# Side-chain swaps in a minibinder against shrimp mannose-binding protein

The target was mannose-binding protein from the shrimp Penaeus vannamei, possibly represented by only one domain.

Target sequence: MKVLLFLTVVAVALGDDDVVDEDRGDSEYHFAWLHDGGRTYDWQGANSYCSSLGRGWKGISIETREENDFVTDVIEHHELPWVWTGGQRRGRDFVWPSGARFVGLNWSHTGGKKQPQPDNREQGGENCVAVLNDFYDDGVRWHDIACHHEKSIICERDD

Starting binder, 65 residues: DYEEKMKKALYLLRVAKRGKEKNPDNEKEREEYEYLMKLAIKEMLKEYPGLSKEEARAKLEAMIA

This is the structural model for those sequences.
């Protein structure tokens, strides 16, 4: 009874202005680490966090070079080691939660074994897309990562 | 602010430490831990430039034990 009431109040207390950290015309963004005390999640938990923000909120889909540059600036400005995206492997292909065509705009070409990403190196498969900050001396780049790793996330809602 | 950055660094180190202990044969778990340790040492040495990297690492490992 009291636990359900607290959960309801928390969900209602998150207004649009408190949720939106950046508005870039076509999309609104939420930077989870600014709102959750720096908590981390596996990929599914991170994307569920984005959905919990309200209608239309999803893990980020990085669809253009301009959006990739924005994400890079955010990661560098906030000095983050990494973030999850909404990107995941479905069969042989990667997909975005937006439904847009997945174009590998910023895959790393070095990884930990000097091989281009995606490299599917981890046991159990590397099925989830994260942005890592110079992790392999490769700049801010996309990597396929095992989905159980815990990271923060950038959430996006289309206008 | 050093204290806030170190709190975040220690949290991430604890997460990565659990990950590598749970998956001891997974090289990427160890790589994540070492990367986060490198970043945390860098922050500690900015605040305490008299420490060696080895001393900073030992202090950090004690804090997350």
């Amino acid at each position: 009874m009291k636990v359900l009431l607290f959960l309801t109040v928390v969900a209602v207390a998150l207004g649009d202005d408190d949720v939106v950290d950046e508005d870039r015309g076509d999309s609104e963004y939420h930077f989870a680490w600014l709102h959750d005390g720096g908590r981390t999640y596996d990929w599914q938990g991170a994307n569920s966090y984005c959905s919990s923000l309200g209608r239309g909120w999803k893990g980020i889909s990085i669809e253009t070079r301009e959006e990739n540059d924005f994400v890079t600036d955010v990661i560098e400005h906030h000095e983050l080691p990494w973030v999850w995206t909404g990107g995941q492997r479905r069969g042989r292909d990667f997909v975005w939660p937006s439904g847009a065509r997945f174009v590998g705009l910023n895959w790393s070409h070095t990884g930990g074994k000097k091989q281009p990403q995606p490299d599917n190196r981890e046991q159990g498969g590397e099925n989830c897309v994260a942005v890592l900050n110079d992790f392999y001396d490769d700049g801010v780049r996309w990597h396929d990562i095992a989905c159980h790793h815990e990271k923060s996330i950038i959430c996006e809602r289309d206008d | 602010d050093y204290e806030e950055k170190m709190k975040k660094a220690l949290y991430l180190l604890r997460v990565a430490k659990r990950g590598k202990e749970k998956n001891p044969d997974n090289e990427k778990e160890r790589e994540e831990y070492e990367y986060l340790m490198k970043l945390a040492i860098k922050e500690m040495l900015k605040e305490y430039p008299g420490l060696s990297k080895e001393e900073a690492r030992a202090k950090l490992e004690a804090m997350i034990a």

The site, mostly loops, included a hydrophobic patch formed by target Pro81, Trp82 and Phe135, along with His148, His149 and several charged residues. The binder met it with helices 1 and 2 and the loop between them.

All structures and binding outcomes were computed, and none was tested experimentally. Each mutant was made from, and compared with, the incumbent, the best design up to that point. Swapped positions always belong to the binder.

## Helix 2 and the preceding loop

Lysine in place of Glu32 and methionine in place of Leu39, both in helix 2, were evaluated together, and the prediction was strongly unfavorable. Glu32 had rested against target Trp82 and Phe135, hydrogen-bonded to His149 and formed a salt bridge with Lys151, whereas Leu39 only grazed target Pro81. The mutant could not be docked reliably. Charge reversal beside Lys151 was a plausible cause, though the swaps were not separated.

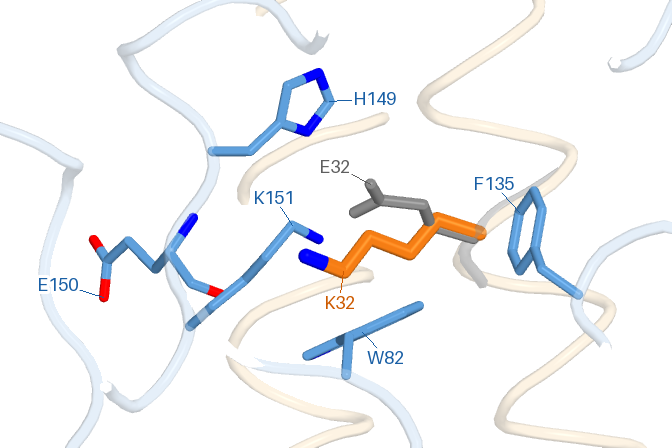
Lysine (orange) in place of Glu32 (gray), overlaid on the earlier pose, with target Trp82, Phe135, His149 and Lys151 (blue). Here and below, any dashes link polar atoms that lie close in one sampled model; the text counts only contacts that most of the models share.

Bearing leucine in place of loop residue Asn26, again with methionine in place of Leu39, the binder was predicted to bind far less strongly. Leucine's side chain could not reproduce the hydrogen bond from Asn26 to target Glu122, and no dependable complex emerged. The methionine, shared with the previous mutant, could equally have been responsible.

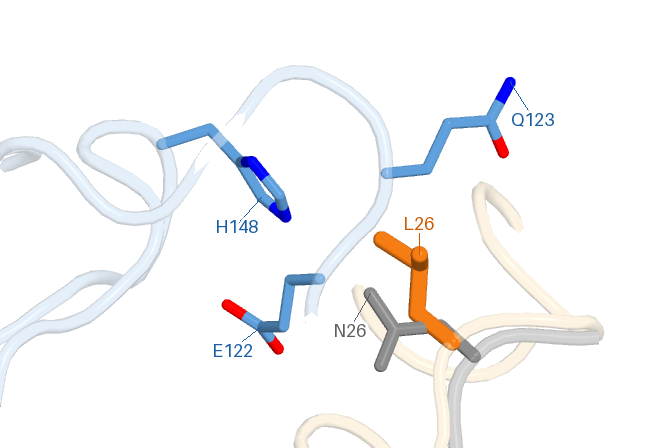
Leucine in place of Asn26, with target Glu122, Gln123 and His148.

With methionine in place of Leu36 in helix 2, modelled affinity was much lower than the incumbent's. Leu36 had nestled against target Pro81 and Trp82, and the mutant's placement was uncertain. Both side chains are hydrophobic, so the patch apparently preferred leucine's compact, branched shape to a longer, flexible chain.

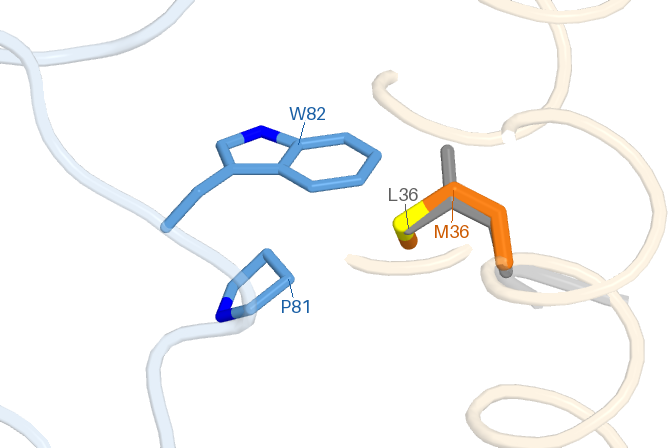
Methionine in place of Leu36, with target Pro81 and Trp82.

Glycine in place of Glu27, at the start of helix 2, was an affinity-reducing change in the model. The salt bridges to target Lys113 and Arg121 disappeared, glycine made no lasting contact, and binder Leu12 left target Pro81. Lost charge pairing and glycine's tendency to loosen helices may both have contributed.

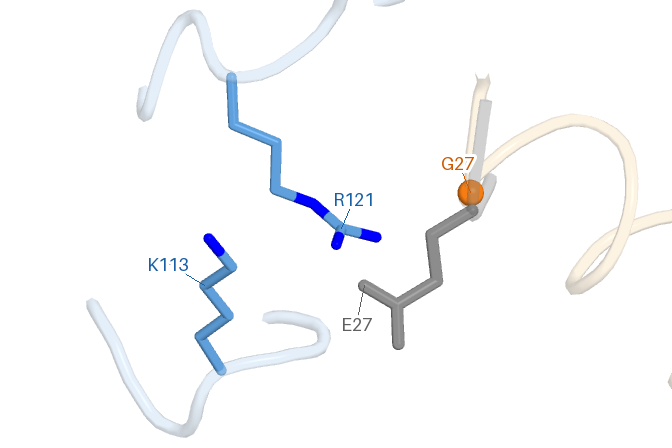
Glycine in place of Glu27, with target Lys113 and Arg121.

## Helix 1 and the hydrophobic patch

According to the prediction, glutamine in place of Tyr11 in helix 1 made the binder about as good at holding the target as before. Tyrosine had lain against target Arg39; glutamine instead touched Gly38 and hydrogen-bonded to the backbone of Gly37 and Gly38. The new contacts seemingly offset the old, and the starting design remained the incumbent.

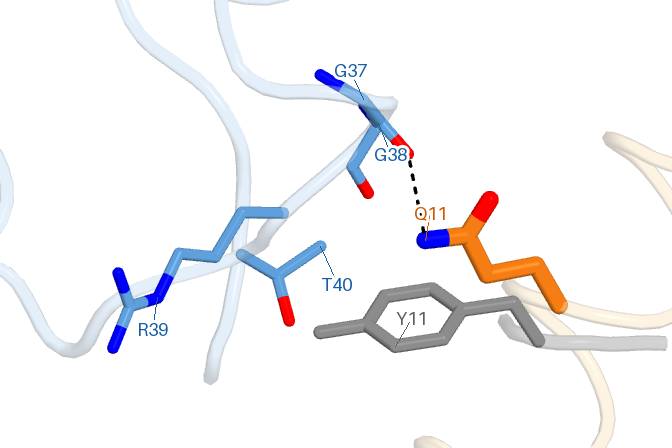
Glutamine in place of Tyr11, with target Gly37, Gly38, Arg39 and Thr40.

Phenylalanine in place of Tyr35 in helix 2 was evaluated next, and the computed verdict was favorable. Removing the hydroxyl cost a hydrogen bond to the backbone of target Asn133, but the ring stayed against Pro81, Trp82 and Phe135 and added Asp134. Binder Lys28 also reached target Phe135. A purely nonpolar ring probably settled better here, since burying a hydroxyl means stripping away its water. This mutant became the incumbent.

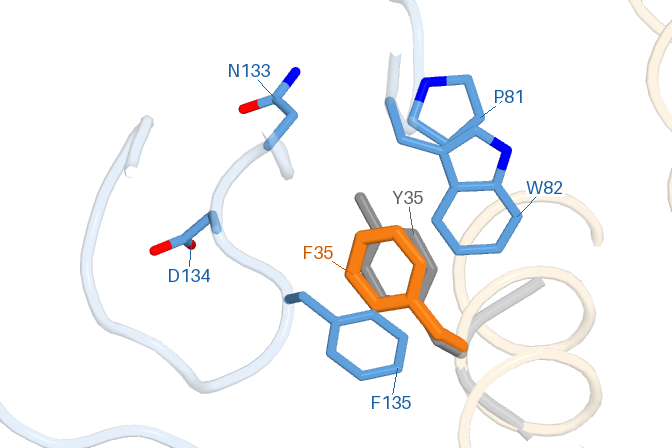
Phenylalanine in place of Tyr35, with target Pro81, Trp82, Asn133, Asp134 and Phe135.

Carrying tryptophan in place of Tyr11 and lysine in place of Glu31 in helix 2, the binder was expected to bind far more weakly. In the incumbent, Tyr11 touched target Arg39 and hydrogen-bonded to the Thr40 backbone. Glu31 paired with target Arg121, lay against Phe135 and hydrogen-bonded to Tyr136. No reliable arrangement was found for the mutant, perhaps because of the larger ring, repulsion from Arg121, or both.

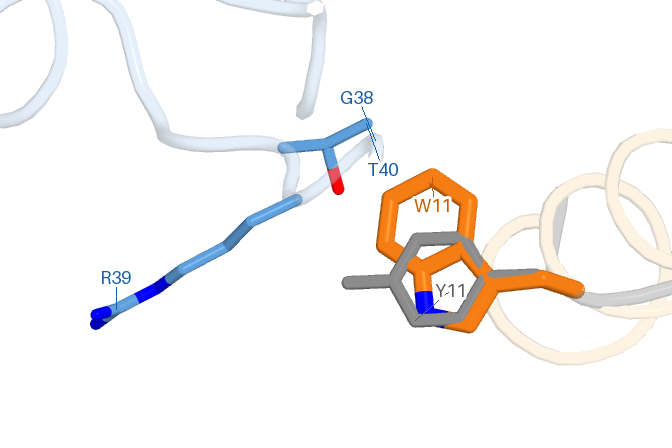
Tryptophan in place of Tyr11, overlaid on the earlier pose, with target Gly38, Arg39 and Thr40.

With tyrosine in place of Arg18 in helix 1, predicted affinity fell below the incumbent's. Arginine had only brushed target Glu150; tyrosine found no consistent partner, and binder Tyr11 lost its hydrogen bond to target Thr40. A positive charge near Glu150 may have helped even without close contact.

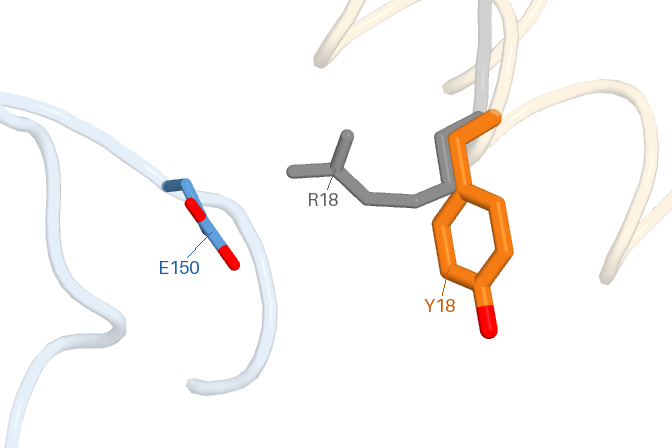
Tyrosine in place of Arg18, with target Glu150.

Proline in place of Glu31, combined with tryptophan in place of Leu36, was a sharply affinity-reducing change in the model. The binding mode became uncertain. Proline lacks the carboxylate that engaged target Arg121 and Tyr136 and tends to kink helices, while tryptophan may have crowded target Pro81 and Trp82. Either could have sufficed.

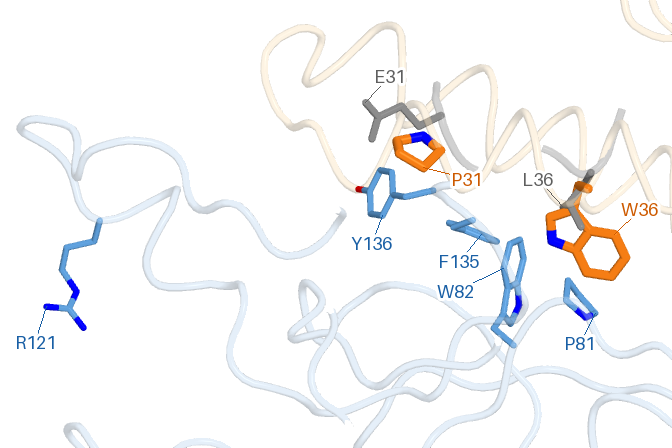
Tryptophan in place of Leu36 and proline in place of Glu31, with target Pro81, Trp82, Arg121, Phe135 and Tyr136.

Methionine in place of Phe35 was predicted to make the binder much worse at holding the target. Without the ring that had covered target Pro81, Trp82, Asp134 and Phe135, the binder had no convincing placement. Tyrosine and phenylalanine had each supported a complex, suggesting that this position needed a flat aromatic surface and that hydrophobicity alone was insufficient.

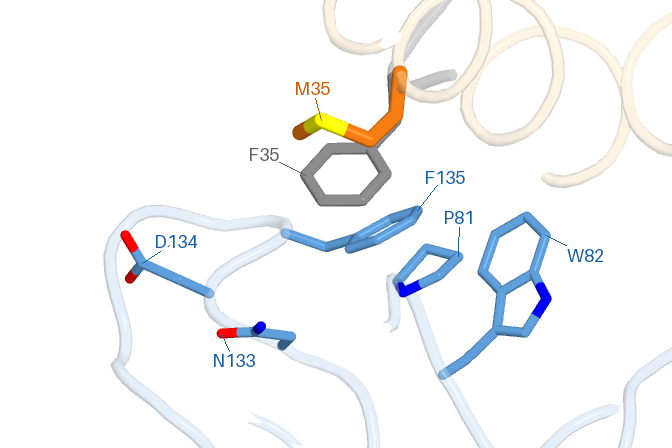
Methionine in place of Phe35, with target Pro81, Trp82, Asn133, Asp134 and Phe135.

## Polar contacts around the patch

Tryptophan in place of Tyr11 was evaluated with tyrosine in place of Glu29 in helix 2, and the predicted effect was highly unfavorable. Glu29 had hydrogen-bonded to target His148 and leaned on His149, while Tyr11 had held target Arg39 and Thr40. The mutant yielded no trustworthy complex. Tryptophan at position 11 was never tried alone, so its share of the loss remained unknown.

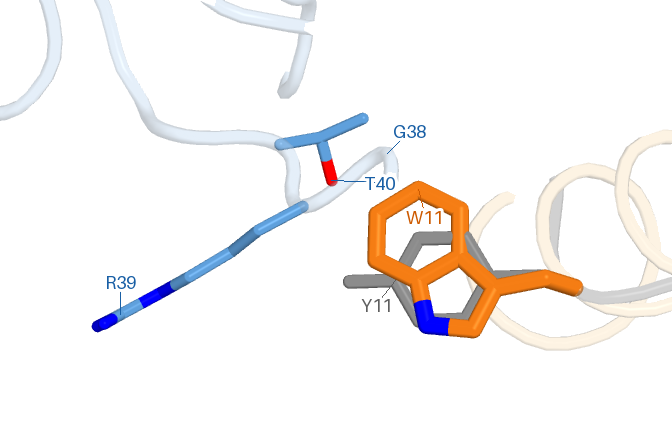
Tryptophan in place of Tyr11, superposed on the earlier pose, with target Gly38, Arg39 and Thr40.

Bearing glutamine in place of Lys5 in helix 1, the binder was computed to bind much less strongly. The salt bridge to target Glu79 vanished with nothing to replace it. Binder Tyr11 also lost its bond to target Thr40, and binder Lys28 left target Phe135, suggesting that the charge pair helped position the whole binder.

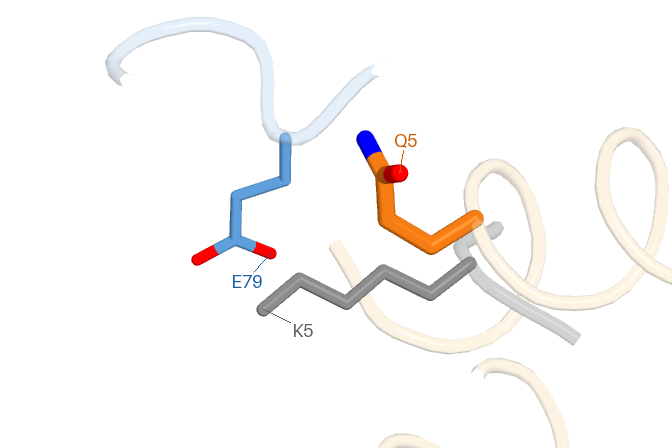
Glutamine in place of Lys5, with target Glu79.

With aspartate in place of Lys28 and lysine in place of Glu32, both in helix 2, expected affinity was far below the incumbent's. Lys28, although near target Arg121, had formed salt bridges with Glu122 and Glu126, while Glu32 had paired with target Lys151. Each swap would turn these attractions into repulsions, which plausibly explained why docking was inconclusive, but neither was isolated.

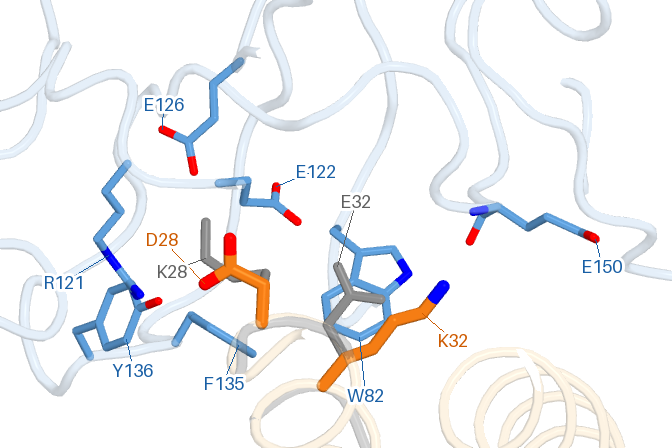
Aspartate in place of Lys28 and lysine in place of Glu32, overlaid on the earlier pose, with target Arg121, Glu122, Glu126, Trp82 and Phe135.

## The histidine loop and neighboring charges

Tyrosine in place of Asn23 with asparagine in place of Tyr48, both in loops, was an affinity-enhancing change in the model. Asn23 had scarcely reached target His148, whereas tyrosine lay against it. Position 48 made no sustained contact before or after, and binder Lys28 shifted from target Phe135 to Ile145. Ring packing on histidine was a reasonable explanation, though an indirect effect of position 48 could not be excluded. Both swaps passed into the new incumbent.

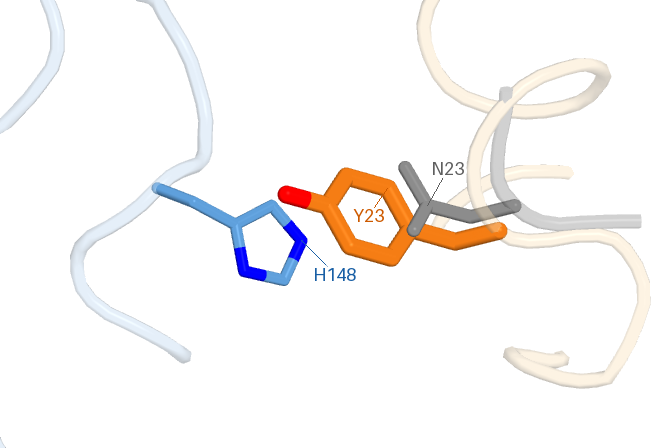
Tyrosine in place of Asn23, with target His148.

According to the prediction, methionine in place of Lys5 with serine in place of loop residue Asp25 made the binder worse at holding the target. Serine hydrogen-bonded to target Gln123, which aspartate had only skimmed, but methionine gave up the salt bridge to target Glu79 and gained no stable contact. As with glutamine, the missing charge at position 5 probably outweighed any benefit.

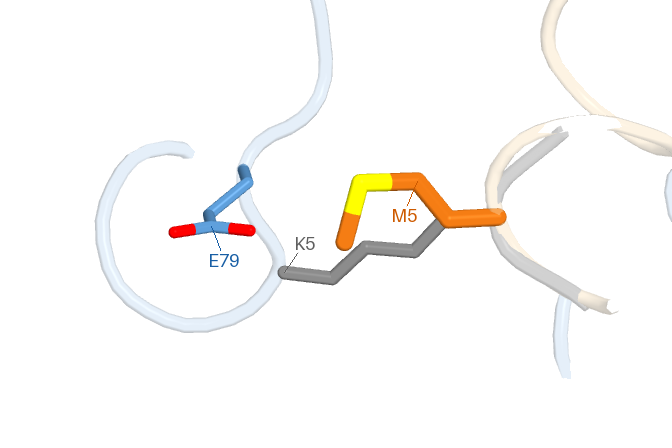
Methionine in place of Lys5, with target Glu79.

Glutamate in place of Asn26 was assessed alone, and the modelled effect was favorable. The side chain exchanged a hydrogen bond with target Glu122 for one with His148, and an unfavorable proximity between binder Glu43 and target Glu79 disappeared. A carboxylate is a good acceptor for histidine, and the longer side chain may have helped it reach. This mutant became the incumbent.

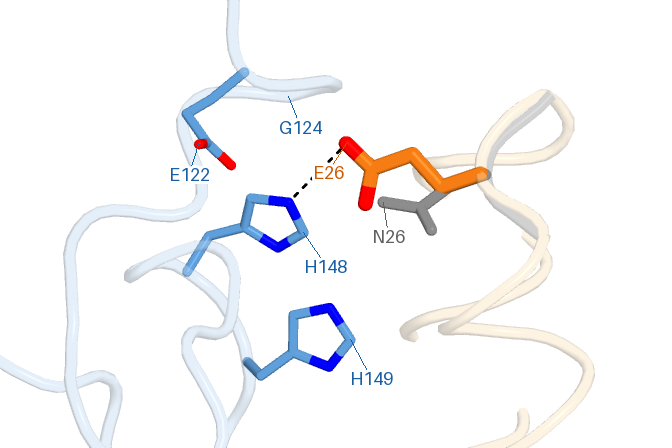
Glutamate in place of Asn26, with target Glu122, Gly124, His148 and His149.

Bearing arginine in place of Glu32, the binder was predicted to bind far less strongly. Glutamate had bonded to target His149 and Lys151 while resting on Trp82 and Phe135, and the mutant had no well-supported position on the target. This single swap, consistent with the lysine mutants, suggested that a long, positive side chain was poorly tolerated beside Lys151.

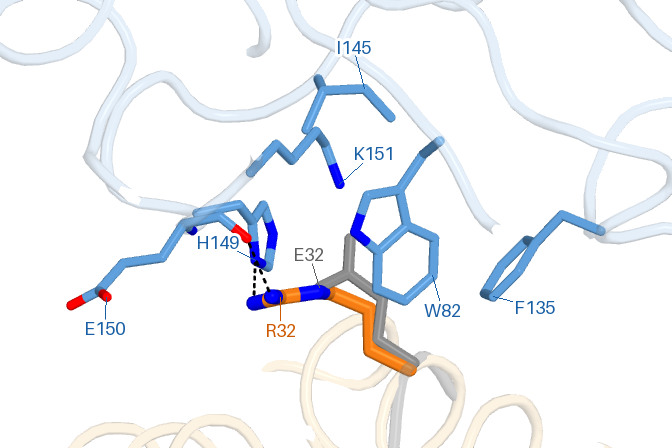
Arginine in place of Glu32, with target Trp82, Phe135, His149 and Lys151.

## The assembled interface

The best design carried phenylalanine in place of Tyr35, tyrosine in place of Asn23, asparagine in place of Tyr48 and glutamate in place of Asn26. Its interface was modelled with confidence, and its predicted binding was far better than the starting design's.

Final binder: DYEEKMKKALYLLRVAKRGKEKYPDEEKEREEYEFLMKLAIKEMLKENPGLSKEEARAKLEAMIA

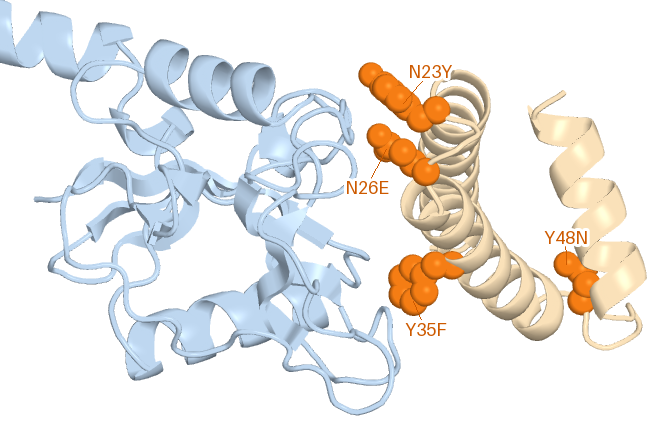
The final complex, with the target in pale blue, the binder in pale orange and side chains that differ from the start as orange spheres.

The predictions favored a closely fitted hydrophobic center, with phenylalanine at binder position 35 and leucine at 36 against target Pro81 and Trp82. Around it they favored complementary charges: binder Glu32 for target Lys151, Lys5 for target Glu79 and, less directly tested, Lys28 for target Glu126. Target His148 was well served by an acceptor at binder position 26, accompanied by Tyr23 and Glu29, while binder Glu31 engaged target Tyr136. Position 11 accepted tyrosine or glutamine.

The predictions disfavored methionine at binder position 35 or 36, a positive charge at 32 and an uncharged residue at 5. Glycine at 27 and tyrosine at 18 were also best avoided, although neither position made a steady contact in the final complex.